The target is a bacterial DUF3052 domain-containing protein.

Target sequence: MNAGYSGTPLAKKLGLTPGMRLGLDNPPPEFVGLALLPVPDGISMHTHLRGNMDMVIGFYDSRAEFERRLPIARRRIPDDGVLWIAWPKQTSRVPTDMTEDVIREVALPTGLVDTKVCAIDEVWSGLKLVVRKELRNG

Starting minibinder sequence: NHEKKDRVIMAIVAVLRKVQLGKSQAVIGATMEKLKKQIQKDMDDPALRARLLRKLKAAVKKNKQGDFAAVQKILLEMIRDVLQ

Predicted complex (target, then binder):
């Protein structure tokens, strides 16, 4: 029986690797306490966005909050870092004006591009953003 | 101090991991004792510290009863309290 390996590890889907500094903006308790387990060795978890991070995951159920927080989250990662934006799934019934298309509309003009979508849990989907390749050396 | 809060959160997560792995009541209880010490050491806000210790006491009682679903629920509530 592979009960401990029966699901795809979320940390792997997100691209978390050993030793990363992970910043979390507005994380739900179930993400912190359940969804990421098991985490790779040596991950440092920061629930307040201060200092430099290898990856930031931000959870937003409103476009206005996402617009306000995006520049703060972006500043915490290097040009080769990763930013995941999480929003509530339509099937979760959580009220939201966030959609995958809204995230692109807000983020792409800032020089970010989306590369991957994944389910985080029953409530949240995530969209992976990275700095557009031609901007990383500039 | 946000670093102190993050250490308390990680101590809560350590108990949740033992519950998720189906560890014994004794192992979970020992990990809860470590969490108690972390809260006392690192939770500077007295009201938050007291709330967390009250919830931990309730979780200890549920663990002694073998009610691991209740243990998990209480620990998630404690994470929510720290994140606020």
């Amino acid at each position: 029986m592979n009960a401990g390996y029966s699901g795809t590890p979320l940390a792997k889907k997100l691209g978390l690797t050993p030793g990363m500094r992970l910043g979390l903006d507005n994380p739900p308790p179930e993400f912190v306490g359940l969804a990421l387990l098991p985490v790779p060795d040596g991950i440092s978890m920061h629930t307040h966005l201060r200092g430099n991070m290898d990856m930031v995951i931000g959870f937003y159920d409103s476009r206005a909050e996402f617009e306000r927080r995006l520049p703060i989250a972006r500043r915490r990662i290097p040009d080769d870092g990763v930013l995941w934006i999480a929003w509530p799934k339509q099937t979760s019934r959580v009220p939201t004006d966030m959609t995958e298309d809204v995230i692109r509309e807000v983020a792409l003009p800032t020089g970010l591009v989306d590369t991957k979508v994944c389910a985080i849990d029953e409530v949240w989907s995530g969209l992976k953003l990275v700095v557009r390749k031609e901007l990383r050396n500039g | 101090n946000h670093e102190k809060k993050d250490r308390v959160i990680m101590a809560i997560v350590a108990v949740l991991r033992k519950v998720q792995l189906g560890k014994s009541q004794a192992v979970i209880g020992a990990t809860m004792e470590k969490l108690k010490k972390q809260i006392q050491k690192d939770m500077d806000d007295p009201a938050l510290r007291a709330r967390l210790l009250r919830k931990l006491k309730a979780a200890v009682k549920k663990n002694k009863q073998g009610d691991f679903a209740a243990v998990q629920k209480i620990l998630l509530e404690m994470i929510r309290d720290v994140l606020q």

Every structure here, and every gain, loss or tie in binding, is computed rather than measured.

The L16A mutant is predicted to bind the target about as well as the starting design, which remains the incumbent. L16, on binder helix 1, rests against target G33, whereas alanine only grazes G33 and L37. Binder Q72 and L76 lose target L34, and L76 picks up G33. The leucine appears dispensable.

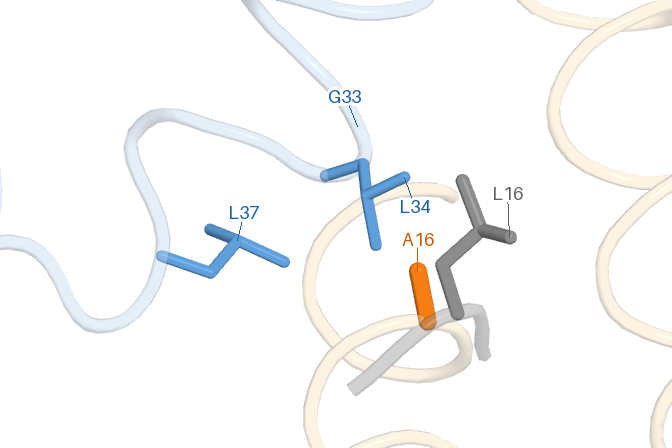
L16A beside target G33, L34 and L37, with the old side chain gray, the new one orange and target residues blue. Throughout, dashed lines are the polar contacts of just the one model drawn; the discussion ignores those that don't recur across predictions.

Bottom line on Q20K: predicted binding is essentially unaffected, and the incumbent stays. Lysine keeps this helix 1 position against target L37 and adds hydrogen bonds to the backbone of L34 and L37. The cost of desolvating and ordering a flexible, charged side chain may cancel their benefit.

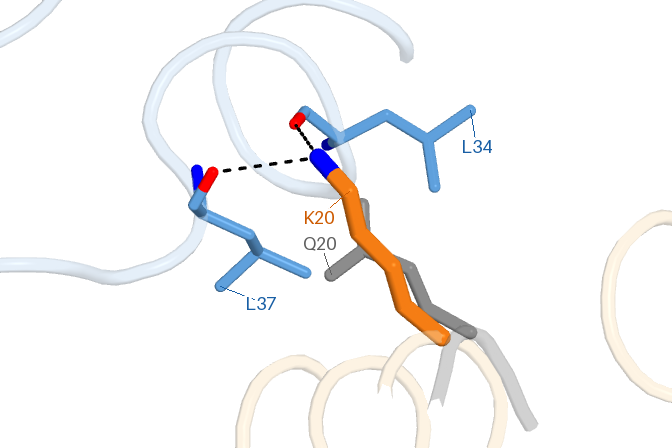
Q20K with target L34 and L37.

By the model's reckoning, the Q20H mutant is a stronger binder than the incumbent, and it takes over. Histidine lies against target L37 just as glutamine does, while binder D6 loses its packing against target T47 but keeps its hydrogen bonds. A rigid ring may suit this loop, though the contacts do not explain the gain.

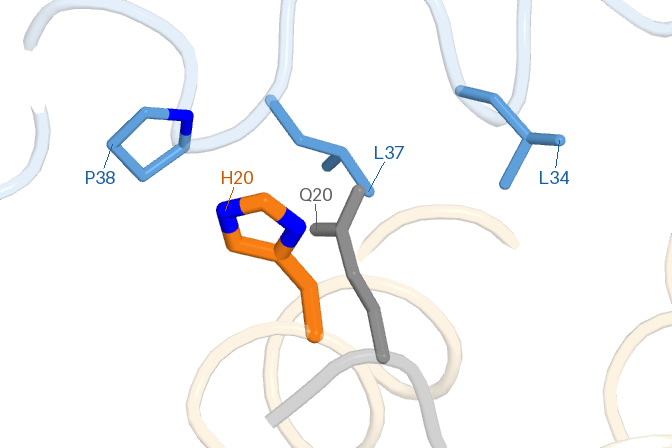
Q20H with target L34, L37 and P38.

The I79W mutant, built on the Q20H incumbent, is expected to bind far worse. I79, on binder helix 4, sits against target P29 and V32, and tryptophan extends to P28 as well. New contacts form elsewhere, but binder L16, Q72 and L76 lose target G33, L34 and E30, respectively. The bulky indole probably forces the neighboring interface into a poorer fit.

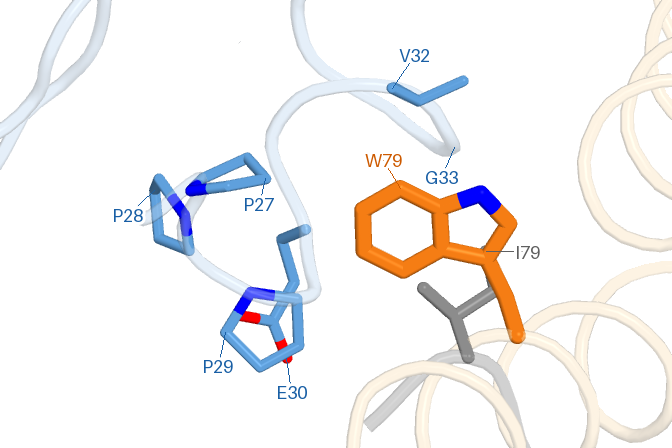
I79W among target P28, P29, E30 and V32.

Bottom line on L16A, now alongside H20: modelled binding is about the same, so the incumbent keeps its leucine. Alanine again gives up close contact with target G33, and binder Q72 and L76 again leave target L34. Possibly in compensation, binder D6, L76 and L83 gain packing against target T47, G33 and P27, respectively.

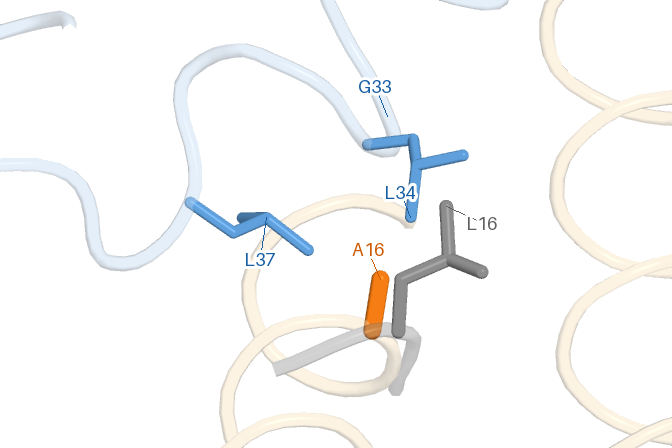
L16A with target G33, L34 and L37.

By the model's reckoning, the L16I and L76D double mutant is a far weaker binder than the incumbent. Isoleucine keeps target G33 and adds L34. On binder helix 4, L76 lies against target E30 and L34, but aspartate only brushes L34. Lost hydrophobic contact and a negative charge near E30 are plausible causes, although neither mutation is tested alone.

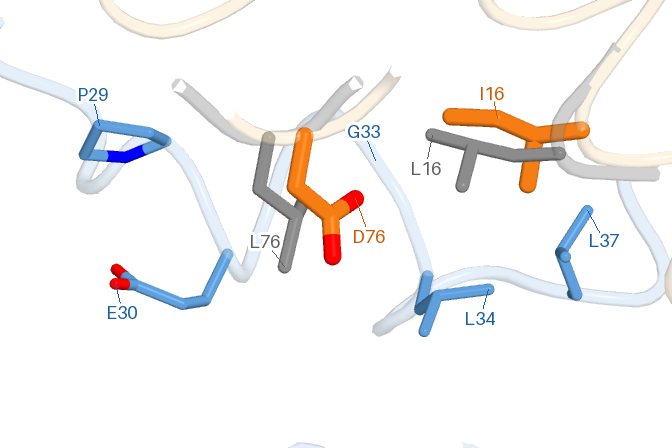
L16I and L76D with target E30, G33 and L34.

The L16Y and L83E double mutant is predicted to bind the target far worse. In the incumbent, L16 meets target G33, and L83, at the end of helix 4, meets target P29 and T47. The mutant cannot be placed reliably on the target, so there are no new contacts to interpret. Crowding by tyrosine, a charge beside the nonpolar proline, or both could be responsible.

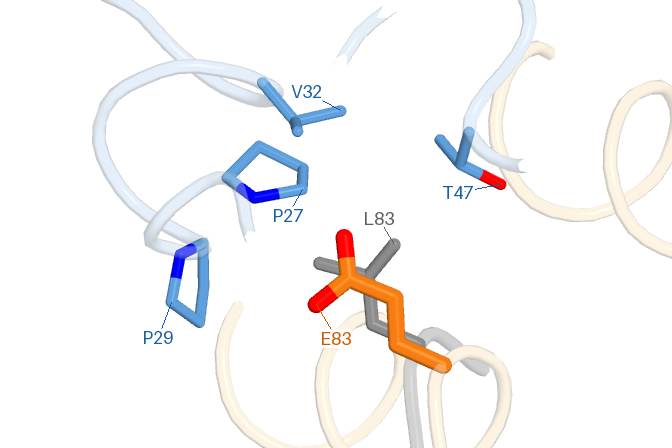
L83E with target P27, P29, V32 and T47.

Bottom line on V13F: poorer predicted binding. Valine on binder helix 1 touches target V32, while phenylalanine also reaches L37, V39 and M45. Binder R17 gains contact with target L37 and the V39 backbone, but binder L76 loses target E30. The ring may be too large to let both helices settle, a reminder that broader contact need not mean a better fit.

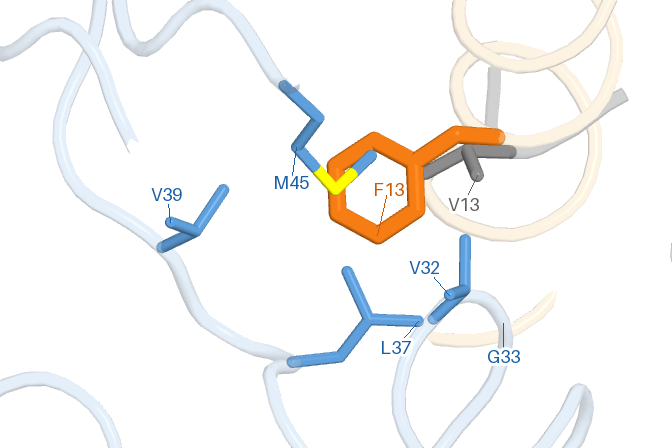
V13F among target V32, L37, V39 and M45.

By the model's reckoning, the L16F mutant is a much weaker binder than the incumbent. Phenylalanine spreads from target G33 onto L34 and L37, and binder Q72 and L76 lose L34. Alanine causes those same losses without penalty, so the likelier problem is a large ring wedged against the target backbone at G33.

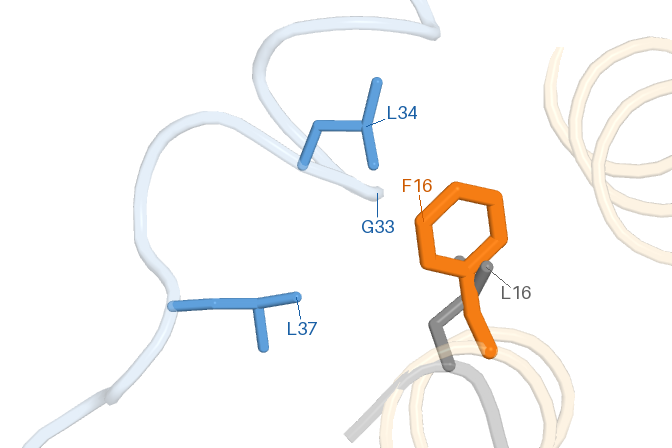
L16F with target G33, L34 and L37.

The M10V mutant is expected to bind the target worse. Methionine reaches from binder helix 1 to M45 on a target strand, whereas valine makes no lasting contact with the target. Binder D6 regains its packing against target T47, apparently too little to compensate. A short, branched side chain seems unable to span the gap.

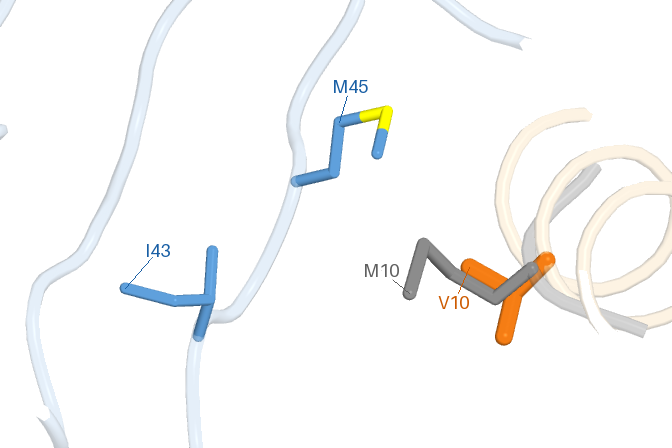
M10V with target I43 and M45.

Bottom line on D6V: far poorer computed binding. D6, on binder helix 1, rests against target H46 and hydrogen bonds to both the backbone and side chain of T47. Valine cannot make these bonds and touches target M45 instead, while binder H20 loses target L37. This suggests that the aspartate helps hold the whole helix in position.

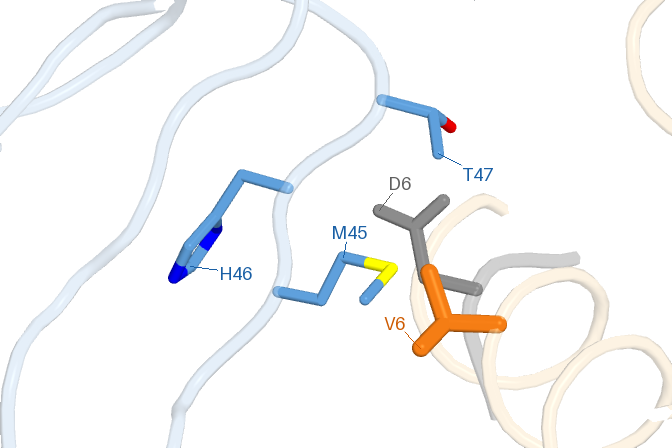
D6V with target M45, H46 and T47.

By the model's reckoning, the H2D and L16A double mutant is about as good a binder as the incumbent, which stays. Near the start of binder helix 1, aspartate keeps histidine's contact with target H48 and adds a salt bridge to target R50. A16 again sits loosely over target G33, and binder L21 gains target P38. The salt bridge brings no evident benefit, perhaps because water competes well for surface charges.

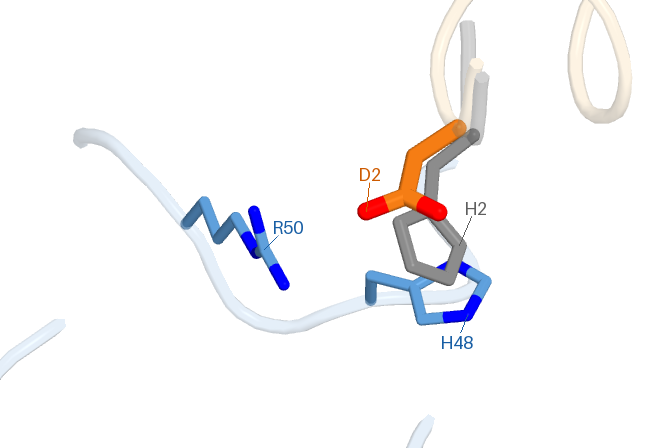
H2D with target H48 and R50.

The L16A and R17Q double mutant is predicted to bind the target better, and both mutations join H20 in the new incumbent. On binder helix 1, R17 only skims target L37 and P38, whereas glutamine settles against P38 and hydrogen bonds to the V39 backbone. The other contact shifts match those of L16A alone, which ties on this same background. That points to R17Q, whose neutral amide suits an exposed backbone, as the source of the gain, though it may depend on having alanine next door.

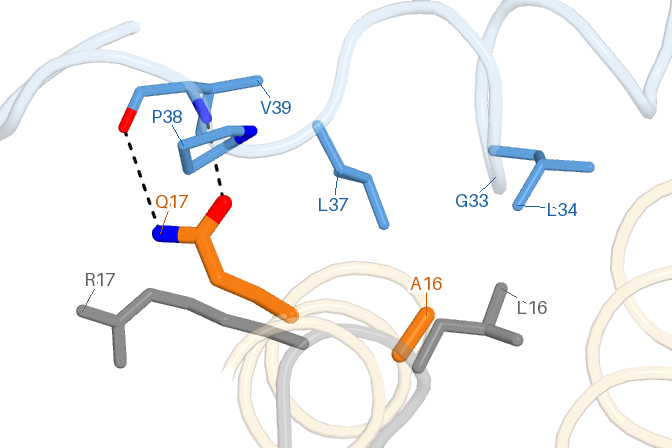
L16A and R17Q with target G33, L37, P38 and V39.

Bottom line on D6Y: predicted binding is far poorer than the new incumbent's. Tyrosine lies along target S44, M45 and H46 but gives up the aspartate's hydrogen bonds to T47. A small and a large replacement both lose these bonds and both fare badly, which implies that packing cannot stand in for this polar anchor.

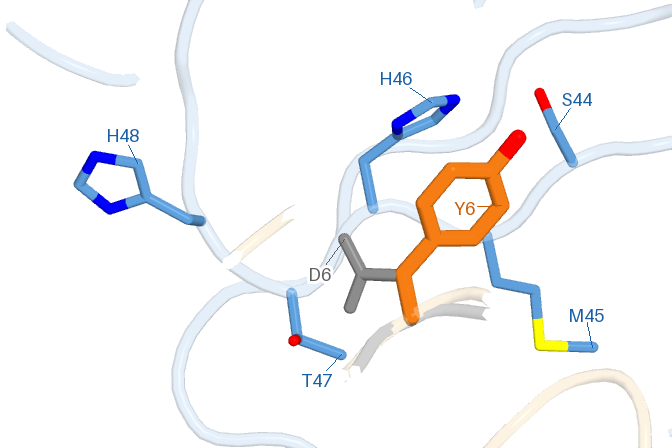
D6Y along target S44, M45, H46 and T47.

By the model's reckoning, the Q72T mutant is roughly as good a binder as the incumbent, and it is not carried forward. At this position on binder helix 4, glutamine and threonine alike make only glancing contact with target L34, so there is probably little to gain or lose in the exchange.

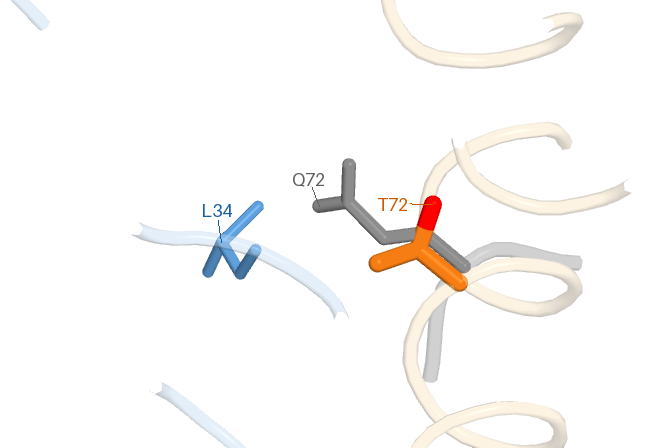
Q72T beside target L34.

The Q17L and Q72L double mutant is expected to bind the target worse. L17 still rests against target P38 but has no amide to bond with the V39 backbone, and L72 only grazes target G33 and L34. The lost hydrogen bond is the likelier cause, although the two mutations are not tested separately.

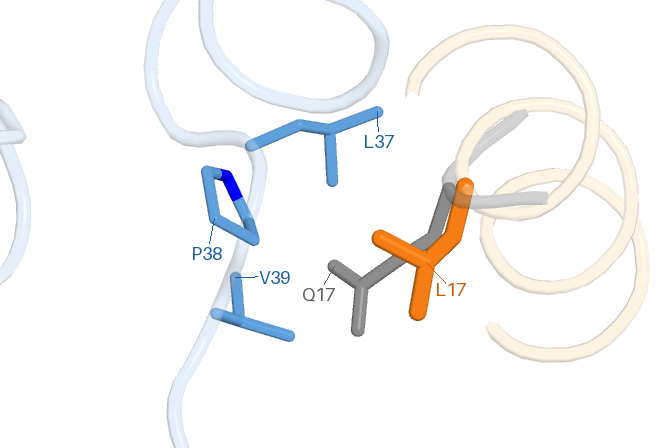
Q17L with target L37, P38 and V39.

Bottom line on H20W: modelled binding is largely unaffected, and histidine stays. In this incumbent, H20 both touches target L37 and hydrogen bonds to its backbone. Tryptophan loses that bond but covers target N2, L37 and P38, and its own backbone hydrogen bonds to N2. The trade looks even, and there seems to be room here for a larger ring.

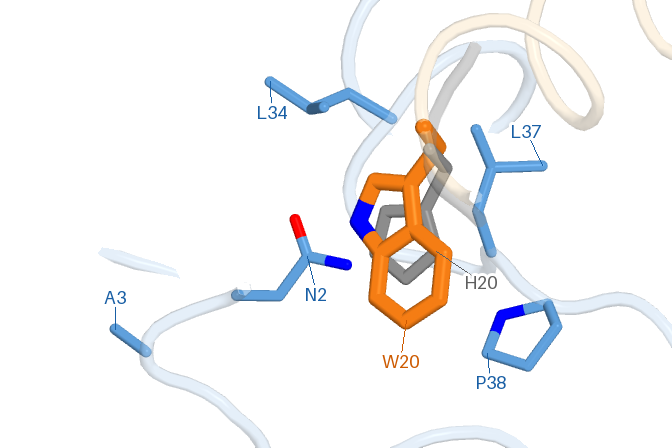
H20W with target N2, L37 and P38.

By the model's reckoning, the L21D mutant binds about as well as the incumbent, which is retained. Leucine and aspartate both scarcely reach target P38 from binder helix 1. The position probably faces mostly solvent, where a charge is easily accommodated.

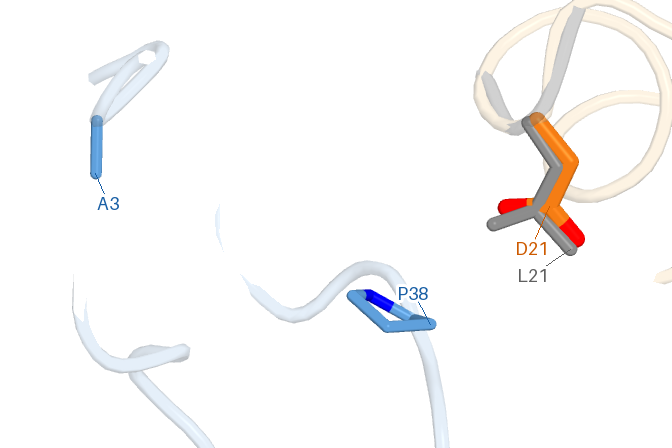
L21D with target A3 and P38.

The best design overall carries L16A, R17Q and Q20H. It is predicted to bind far better than the starting design, and its interface is modelled with confidence.

Final sequence: NHEKKDRVIMAIVAVAQKVHLGKSQAVIGATMEKLKKQIQKDMDDPALRARLLRKLKAAVKKNKQGDFAAVQKILLEMIRDVLQ

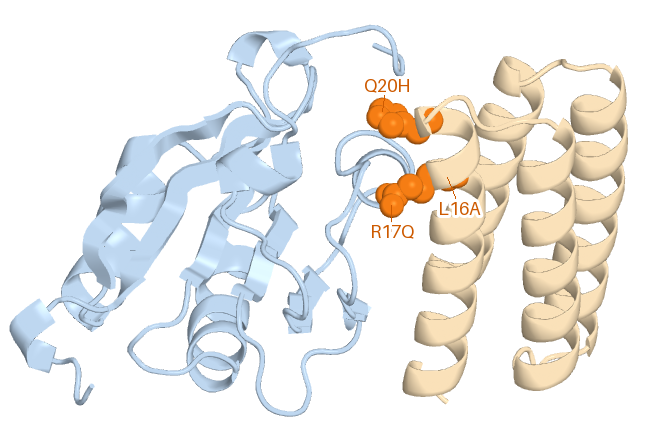
The whole final complex, with the target pale blue, the binder pale orange and the side chains from L16A, R17Q and Q20H as orange spheres.

The predictions favor a binder that combines polar contacts to the target's loop backbone with moderately sized hydrophobic side chains. On binder helix 1, position 6 wants aspartate, hydrogen bonded to target T47. Position 17 favors glutamine, against target P38 and bonded to the V39 backbone. Position 20 favors a ring beside target L37, with histidine and tryptophan doing about equally well. Between these polar contacts, binder M10 supplies the reach to target M45, binder V13 fits against target V32, and position 16 accepts alanine or leucine opposite target G33.

On binder helix 4, the predictions favor keeping L76, I79 and L83 aliphatic over the target surface formed by P27, P29, E30, V32 and G33, although the evidence for L76 and L83 comes only from double mutants. Binder R80 touches target P29 and forms a salt bridge with E30 in the final model, but it is never varied. Binder positions 2, 21 and 72 appear more forgiving.

The changes to avoid are large aromatics at binder positions 13, 16 and 79, shortening M10, trading the hydrogen bonds of D6 or Q17 for packing, and probably acidic residues at 76 and 83. On this target, the predictions reward side chains of suitable size and well-placed hydrogen bonds more than sheer extent of contact.